Engineer: The target is a bacterial DUF433 domain-containing protein: MATAFRIPAAVEVVSDPEILGGWPCVAGTRIPAETILLYIKAGAPVAEIVTDYPTLPFGGVDAVRRWAEREGRL

The starting nanobody, numbered sequentially along its chain, is: QVQLQESGGGLVQAGGSLRLSCTTSGFTDSIAILSWFRQAPGEEREFVGSIITIIDKIRYADSVKGRFTISRDNAKNTFYLQMNSLKTEDTAVYYCAALLIFSRQYYWGQGTQVTVSS

This is the structural model for those sequences.
């Protein structure tokens, strides 16, 4: 069997009514996108963000950046 | 409009200390990030340190860690930079800057000169 090419799952910011009343969060977590956005705006490196939020999935910071750009917040 | 006024700059000998103050007014409840930057002649503006106000997360540039300390007094709307063990390469104009919660751009003070002599 050919080696499967692994495509990383795209992590997104989602609003799930069961999670913090629908507040935008990184999918699969209860981490608010707005909290991560403040780290981004402060210029924090990704390693620092992940240290503070160790359950943040790979690509979670990028997901927040994309969400913030769509929302006109970056 | 947020307004920022730096003070406390001056001439100091290498190894000395200086405390800079930044007083903020206007929309102070909307400030999400308060930062210090510095600029030496002919150089680009350089990040020194910042605080994310709602979580009190403080960050420093590697070049100043262990020597500089950021603090604030919310009752006075004042943001501080305590600079210890000063070096000649710390000579610059120091700027206080604020980023509002939904703003894309920093609001800047006019700067205060710090000169470190050997």
């Amino acid at each position: 069997m050919a080696t499967a090419f692994r495509i990383p799952a795209a992590v997104e910011v989602v609003s799930d009514p069961e999670i913090l009343g629908g507040w935008p969060c990184v999918a699969g977590t209860r981490i608010p996108a707005e909290t991560i956005l403040l780290y981004i705006k402060a210029g924090a490196p990704v390693a620092e963000i992940v240290t503070d939020y160790p359950t943040l999935p790979f690509g979670g910071v990028d997901a927040v950046r994309r969400w913030a750009e769509r929302e006109g917040r970056l | 409009q947020v307004q920022l006024q730096e003070s406390g700059g001056g001439l100091v000998q290498a190894g000395g200390s200086l405390r800079l103050s930044c007083t903020t007014s206007g929309f102070t409840d909307s400030i999400a990030i308060l930062s210090w930057f510095r600029q030496a002649p002919g150089e680009e503006r350089e990040f020194v340190g910042s605080i994310i106000t709602i979580i009190d997360k403080i960050r420093y540039a590697d070049s100043v860690k262990g020597r500089f300390t950021i603090s604030r007094d919310n009752a006075k709307n004042t943001f501080y930079l305590q600079m210890n063990s000063l070096k000649t390469e710390d000579t610059a104009v120091y700027y206080c800057a604020a980023l509002l919660i939904f703003s894309r751009q920093y609001y800047w003070g006019q700067g205060t000169q710090v000169t470190v002599s050997s």

All structures and binding effects here are predicted from modelled interfaces, not measured.

Would the I55P+F102L+R104T variant outcompete the starting nanobody for the target?

Analyst: No, it is predicted to lose. These mutations alter the binder's CDR2 and CDR3 loops, but neither design has a reliable placement on the target, so contacts cannot explain the loss. The start remains our baseline.

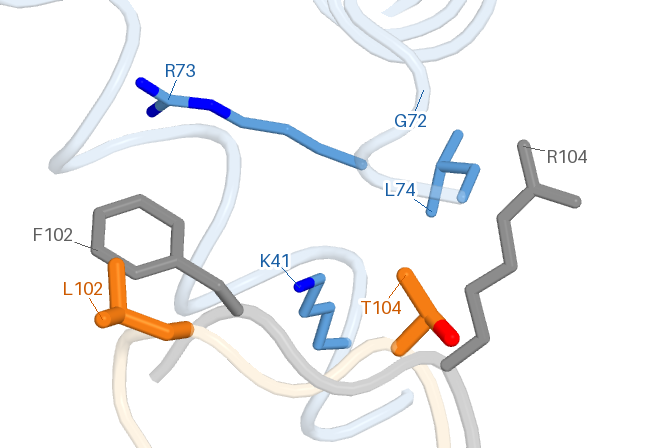
Binder mutations R104T and F102L near target K41, G72, R73 and L74, with old side chains gray, new ones orange and target residues blue. Here and below, any dashes link polar atoms that lie close in one sampled model; the text goes by what most predictions agree on, which may be fewer bonds.

Engineer: Does R104T alone bind less or more avidly?

Analyst: About equally, by prediction. Trading this CDR3 arginine for a small, neutral threonine leaves the binding mode unresolved, and the baseline stays.

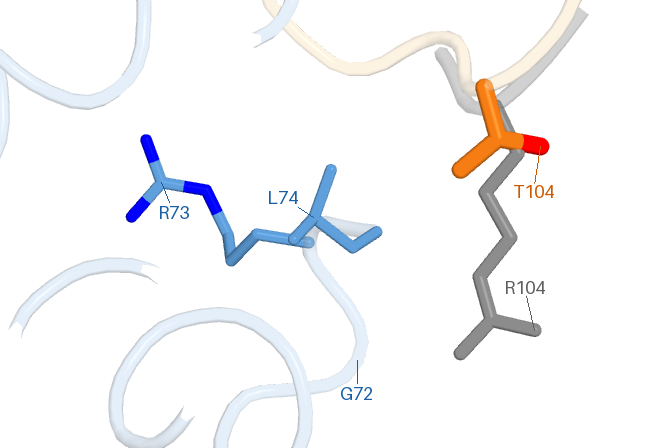
R104T near target G72, R73 and L74.

Engineer: Does I33T+S103E make the association less stable?

Analyst: Yes, predicted stability falls. CDR1 loses hydrophobic surface and CDR3 gains a negative charge, but without a dependable structure I cannot blame either.

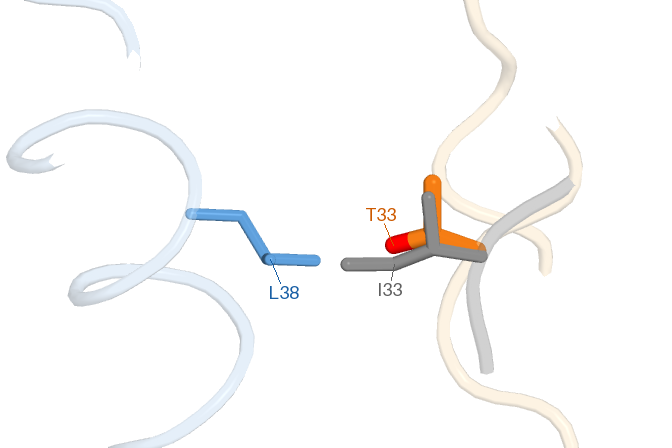
I33T near target L38, with the old binder laid onto the new pose.

Engineer: Would you call R59K+L99I+R104P a stronger or weaker binder?

Analyst: Weaker, as modelled. Lysine shortens a basic CDR2 side chain, while isoleucine and proline restrict the CDR3 backbone. The placement is still uncertain, and so is the cause.

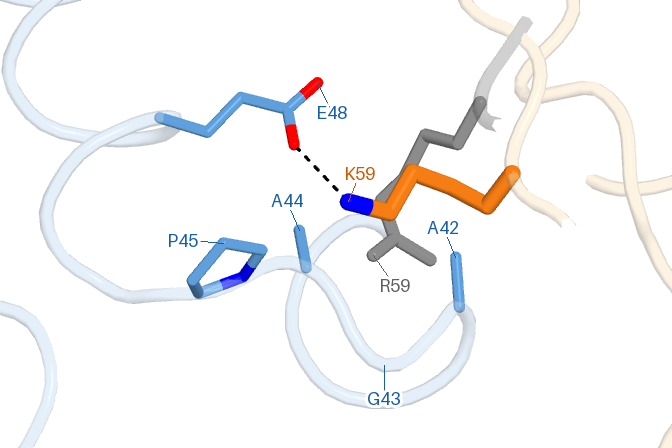
R59K near target A42, A44 and E48.

Engineer: Would R104Y outcompete the baseline?

Analyst: No, it is expected to lose. An aromatic ring fares worse here than threonine, so losing the charge is unlikely to be the whole reason. There are no trustworthy contacts to say more.

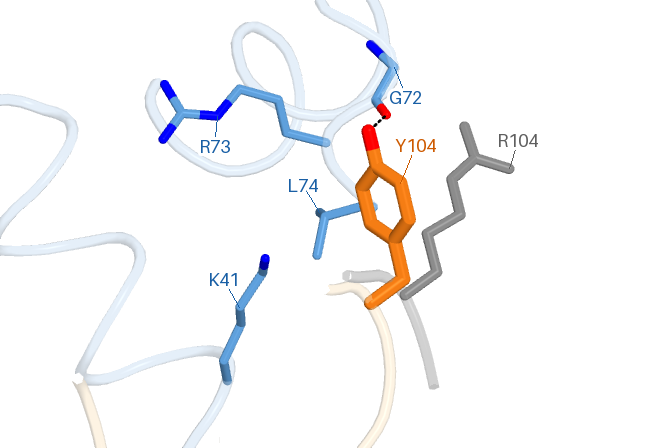
R104Y near target K41, G72, R73 and L74.

Engineer: Does A32G, in CDR1, bind less or more avidly?

Analyst: More avidly, by prediction, and it becomes the baseline. The binder now takes a well-defined position against the target's helices. G32 only grazes target L38, so I infer that removing the methyl group gives the loop room or flexibility to settle.

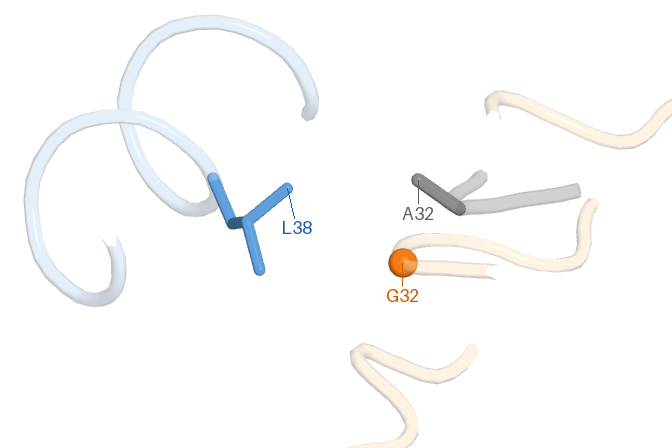
A32G near target L38.

Engineer: Does adding R59K make the association less stable?

Analyst: Yes, far less stable in the model. Binder R59 forms a salt bridge with target E48, hydrogen-bonds to the A42 backbone and rests against A44. With lysine, the defined binding mode disappears. The charge is the same, but a single amino group probably cannot span the partners that arginine's broad guanidinium reaches.

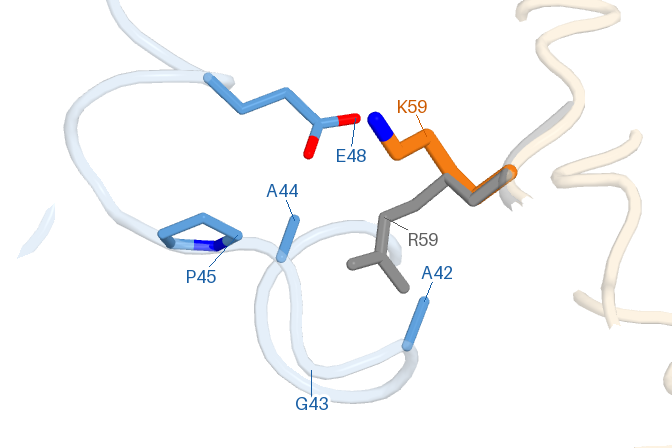
R59K near target A42, A44 and E48, with the variant laid onto the earlier design's pose.

Engineer: Is I52Y+K57R+R59K stronger or weaker?

Analyst: Much weaker, as predicted, and its placement is unreliable. In the baseline's CDR2, I52 nestles against target L38, Y39 and A42, while binder K57 pairs with target E48 and D52. Larger residues may fit poorly there, but R59K alone could account for the loss.

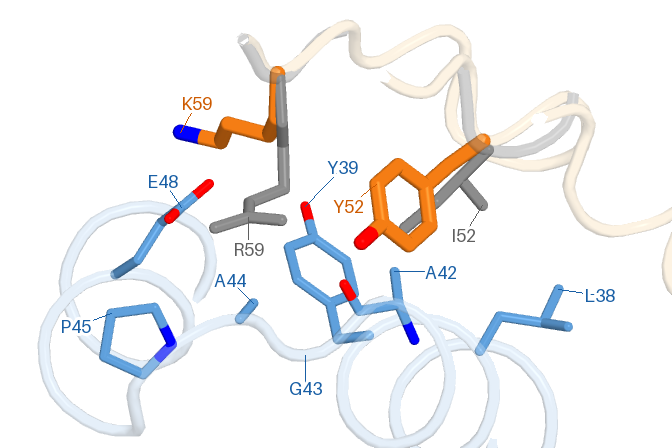
R59K and I52Y near target L38, Y39, A42 and E48, with the variant laid onto the earlier design's pose.

Engineer: Would L99R+F102D outcompete the baseline?

Analyst: Yes, it is predicted to, and both CDR3 mutations carry forward. Where binder F102 leans on target R73, aspartate forms a salt bridge, despite sitting near the target's acidic E34. Binder R99 keeps leucine's packing against target K41 and adds a hydrogen bond to its backbone. The binder's L100 backbone also bonds to K41, and its R104 meets target G72. Better polar pairing may explain the gain, though neither mutation is isolated.

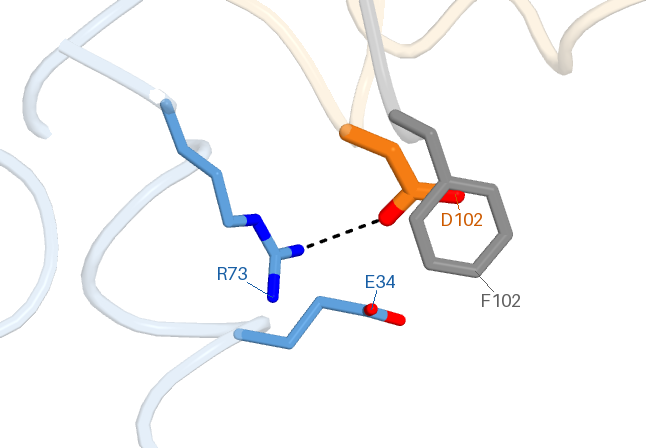
F102D near target E34 and R73.

Engineer: With I101R, does it bind less or more avidly?

Analyst: More avidly in the model, making this the baseline. Binder I101 lays a hydrophobic side chain against target E34. Arginine offers that acid a salt bridge, which likely suits it better, and keeps the backbone hydrogen bonds to target K41 and R73.

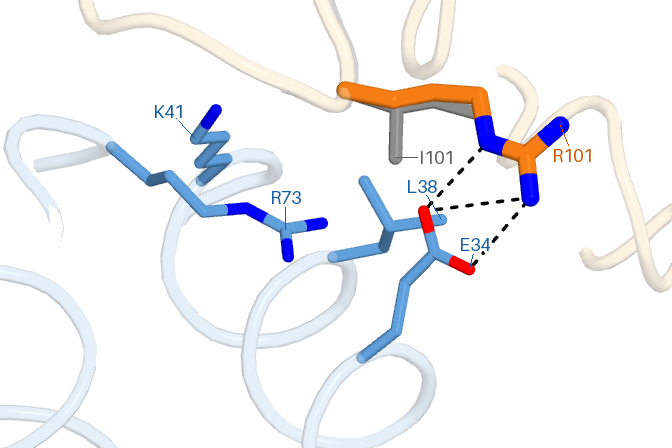
I101R near target E34, L38, K41 and R73.

Engineer: Does Y106W make the association less stable?

Analyst: Yes, predicted stability drops sharply. Y106 in CDR3 has no lasting target contact, and tryptophan only brushes target K41, while binder R104 loses its packing against target G72. The larger ring may disturb the loop, but these small changes hardly explain so large a loss.

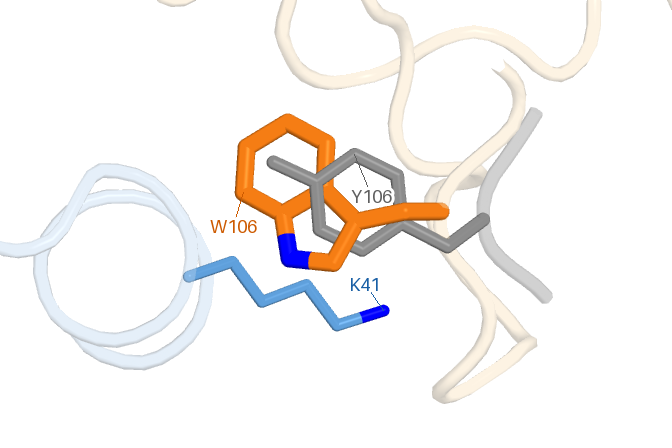
Y106W near target K41.

Engineer: Would you call R99L+S103G+Y106W stronger or weaker?

Analyst: Stronger, by prediction, and all three enter the baseline. Binder L99 still lies against target K41, and G103 retains serine's backbone hydrogen bond to it. The hydrogen bonds from binder positions 99, 100 and 101 go. In exchange, binder K57 and R101 gain packing against target E48 and E34 respectively, and binder R104 bonds to the backbone of target E71. Since Y106W alone is harmful, leucine or glycine may let the loop accommodate the ring.

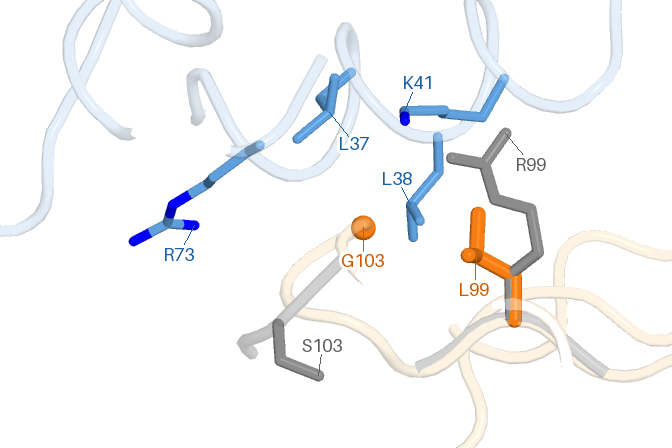
S103G and R99L near target L37, L38, K41 and R73, with the old binder laid onto the new pose.

Engineer: Would I54R+G103E+R104D outcompete that baseline?

Analyst: No, it is expected to lose badly. Binder position 54 gives up its hydrophobic contact with target L38, 103 its backbone bond to target K41, and 104 its bond to target E71. Acids might seem suited to the target's K41 and R73, yet neither new one forms a salt bridge. Any of these losses could matter.

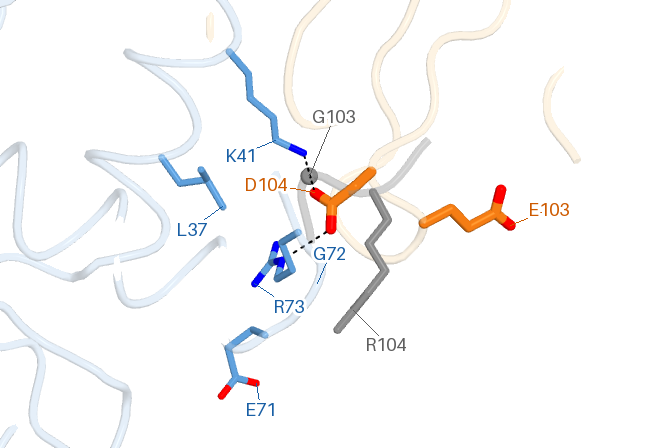
R104D and G103E near target K41, E71 and R73.

Engineer: Does I55E+K57R+L99F bind less or more avidly?

Analyst: Far less avidly, as computed. Binder E55 gains a hydrogen bond to target Y53, and binder F99 reaches target L38. However, arginine at 57 keeps only the salt bridge to target D52, losing E48 and Y39. Binder I52 also leaves target L38, and binder R101 leaves target E34. The new contacts apparently cannot repay the lost ones.

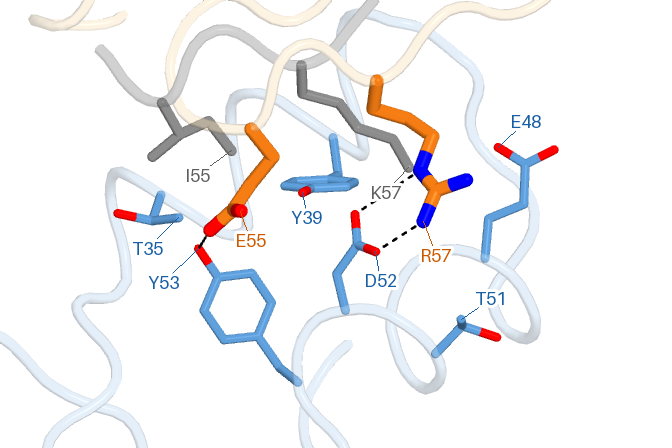
K57R and I55E near target Y39, E48, D52 and Y53.

Engineer: Does I33L+L99F+R104T make the association less stable?

Analyst: Yes, much less stable by prediction. Leucine at 33 keeps target K41 and A42 but misses L38, and threonine at 104 drops the bond to target E71. Binder F99 still meets target K41, but binder G103 loses its bond there, and binder I52 slips off target A42. Although binder R101 regains a backbone bond to target R73, the altered shapes seem to fit poorly together.

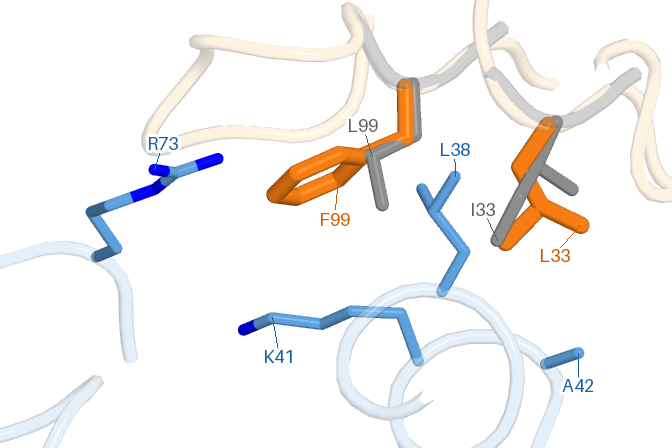
I33L and L99F near target L38, K41, A42 and R73.

Engineer: Is G32P+L99F+L100K stronger or weaker?

Analyst: Far weaker in the model. Proline presses against target L38, phenylalanine stays on target K41, and lysine loses leucine's faint contact with L38. Binder G103 and R104 lose their hydrogen bonds, and binder R101 its packing against target E34. A stiffer CDR1 or a reshaped CDR3 could be responsible.

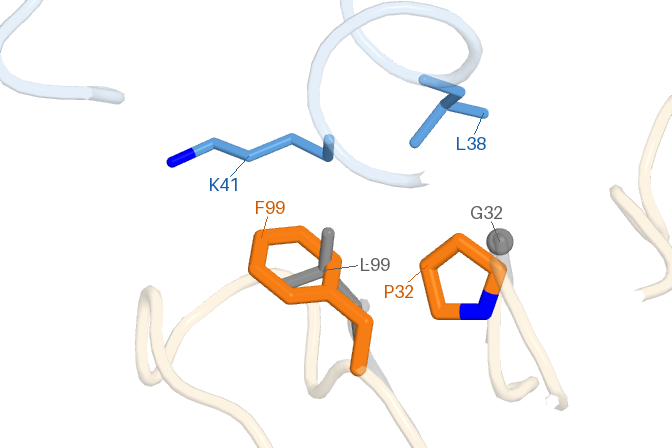
L99F and G32P near target L38 and K41.

Engineer: Would G32A alone outcompete the baseline?

Analyst: No, it is predicted to lose by a wide margin. Alanine makes fuller contact with target L38, and binder R59 gains packing against target E48, but binder R104 loses hold of target E71 and R73. As with proline, added bulk at 32 may shift the binder at CDR3's expense.

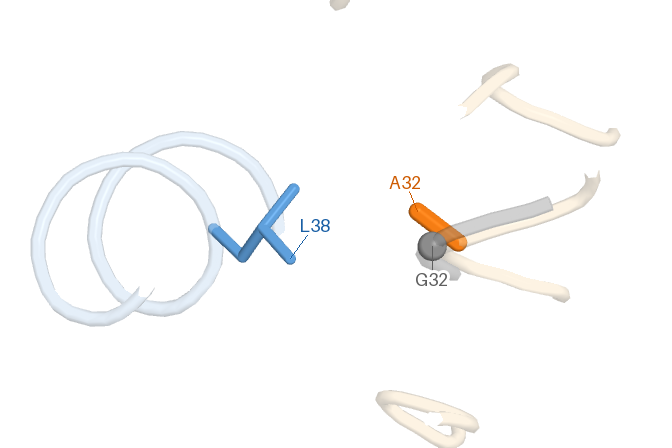
G32A near target L38.

Engineer: Which design comes out best overall?

Analyst: The one carrying A32G+I101R+F102D+S103G+Y106W, which has a confidently modelled interface and is predicted to bind far better than the start: QVQLQESGGGLVQAGGSLRLSCTTSGFTDSIGILSWFRQAPGEEREFVGSIITIIDKIRYADSVKGRFTISRDNAKNTFYLQMNSLKTEDTAVYYCAALLRDGRQWYWGQGTQVTVSS

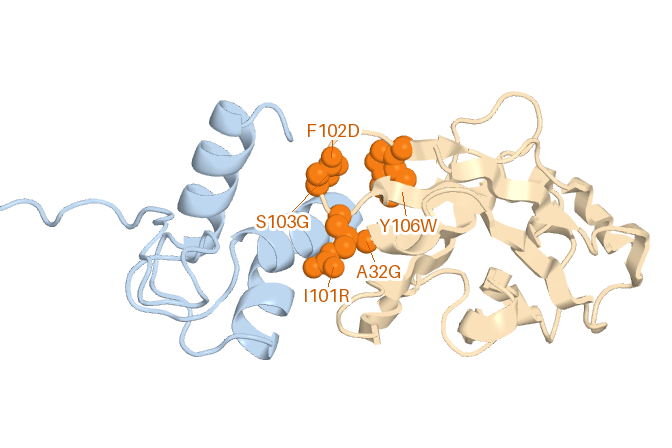
The final complex, with the target pale blue, the binder pale orange and side chains that differ from the start as orange spheres.

Engineer: What does this target want from a binder?

Analyst: The predictions favor aliphatic packing against the target's helical L38, Y39, K41 and A42, supplied by binder I33, I52, I54, I55 and L99. Around that patch, they favor particular basic side chains facing the target's acids: lysine at 57 for E48 and D52, arginine at 59 for E48 and the A42 backbone, and arginine at 101 for E34.

They also favor glycine at binder position 32, with G103 and R104 supplying hydrogen bonds to target K41 and E71. Binder D102 and W106 are supported only in combinations, and neither makes a firm contact in the final interface.

They argue against alanine at 32, lysine at 59, and tryptophan at 106 without its accompanying mutations. Phenylalanine at 99 and glutamate at 103 appear only in losing variants, though never alone. Even keeping a charge or adding a single methyl group can come with a large predicted loss, so side-chain shape deserves as much care as chemistry.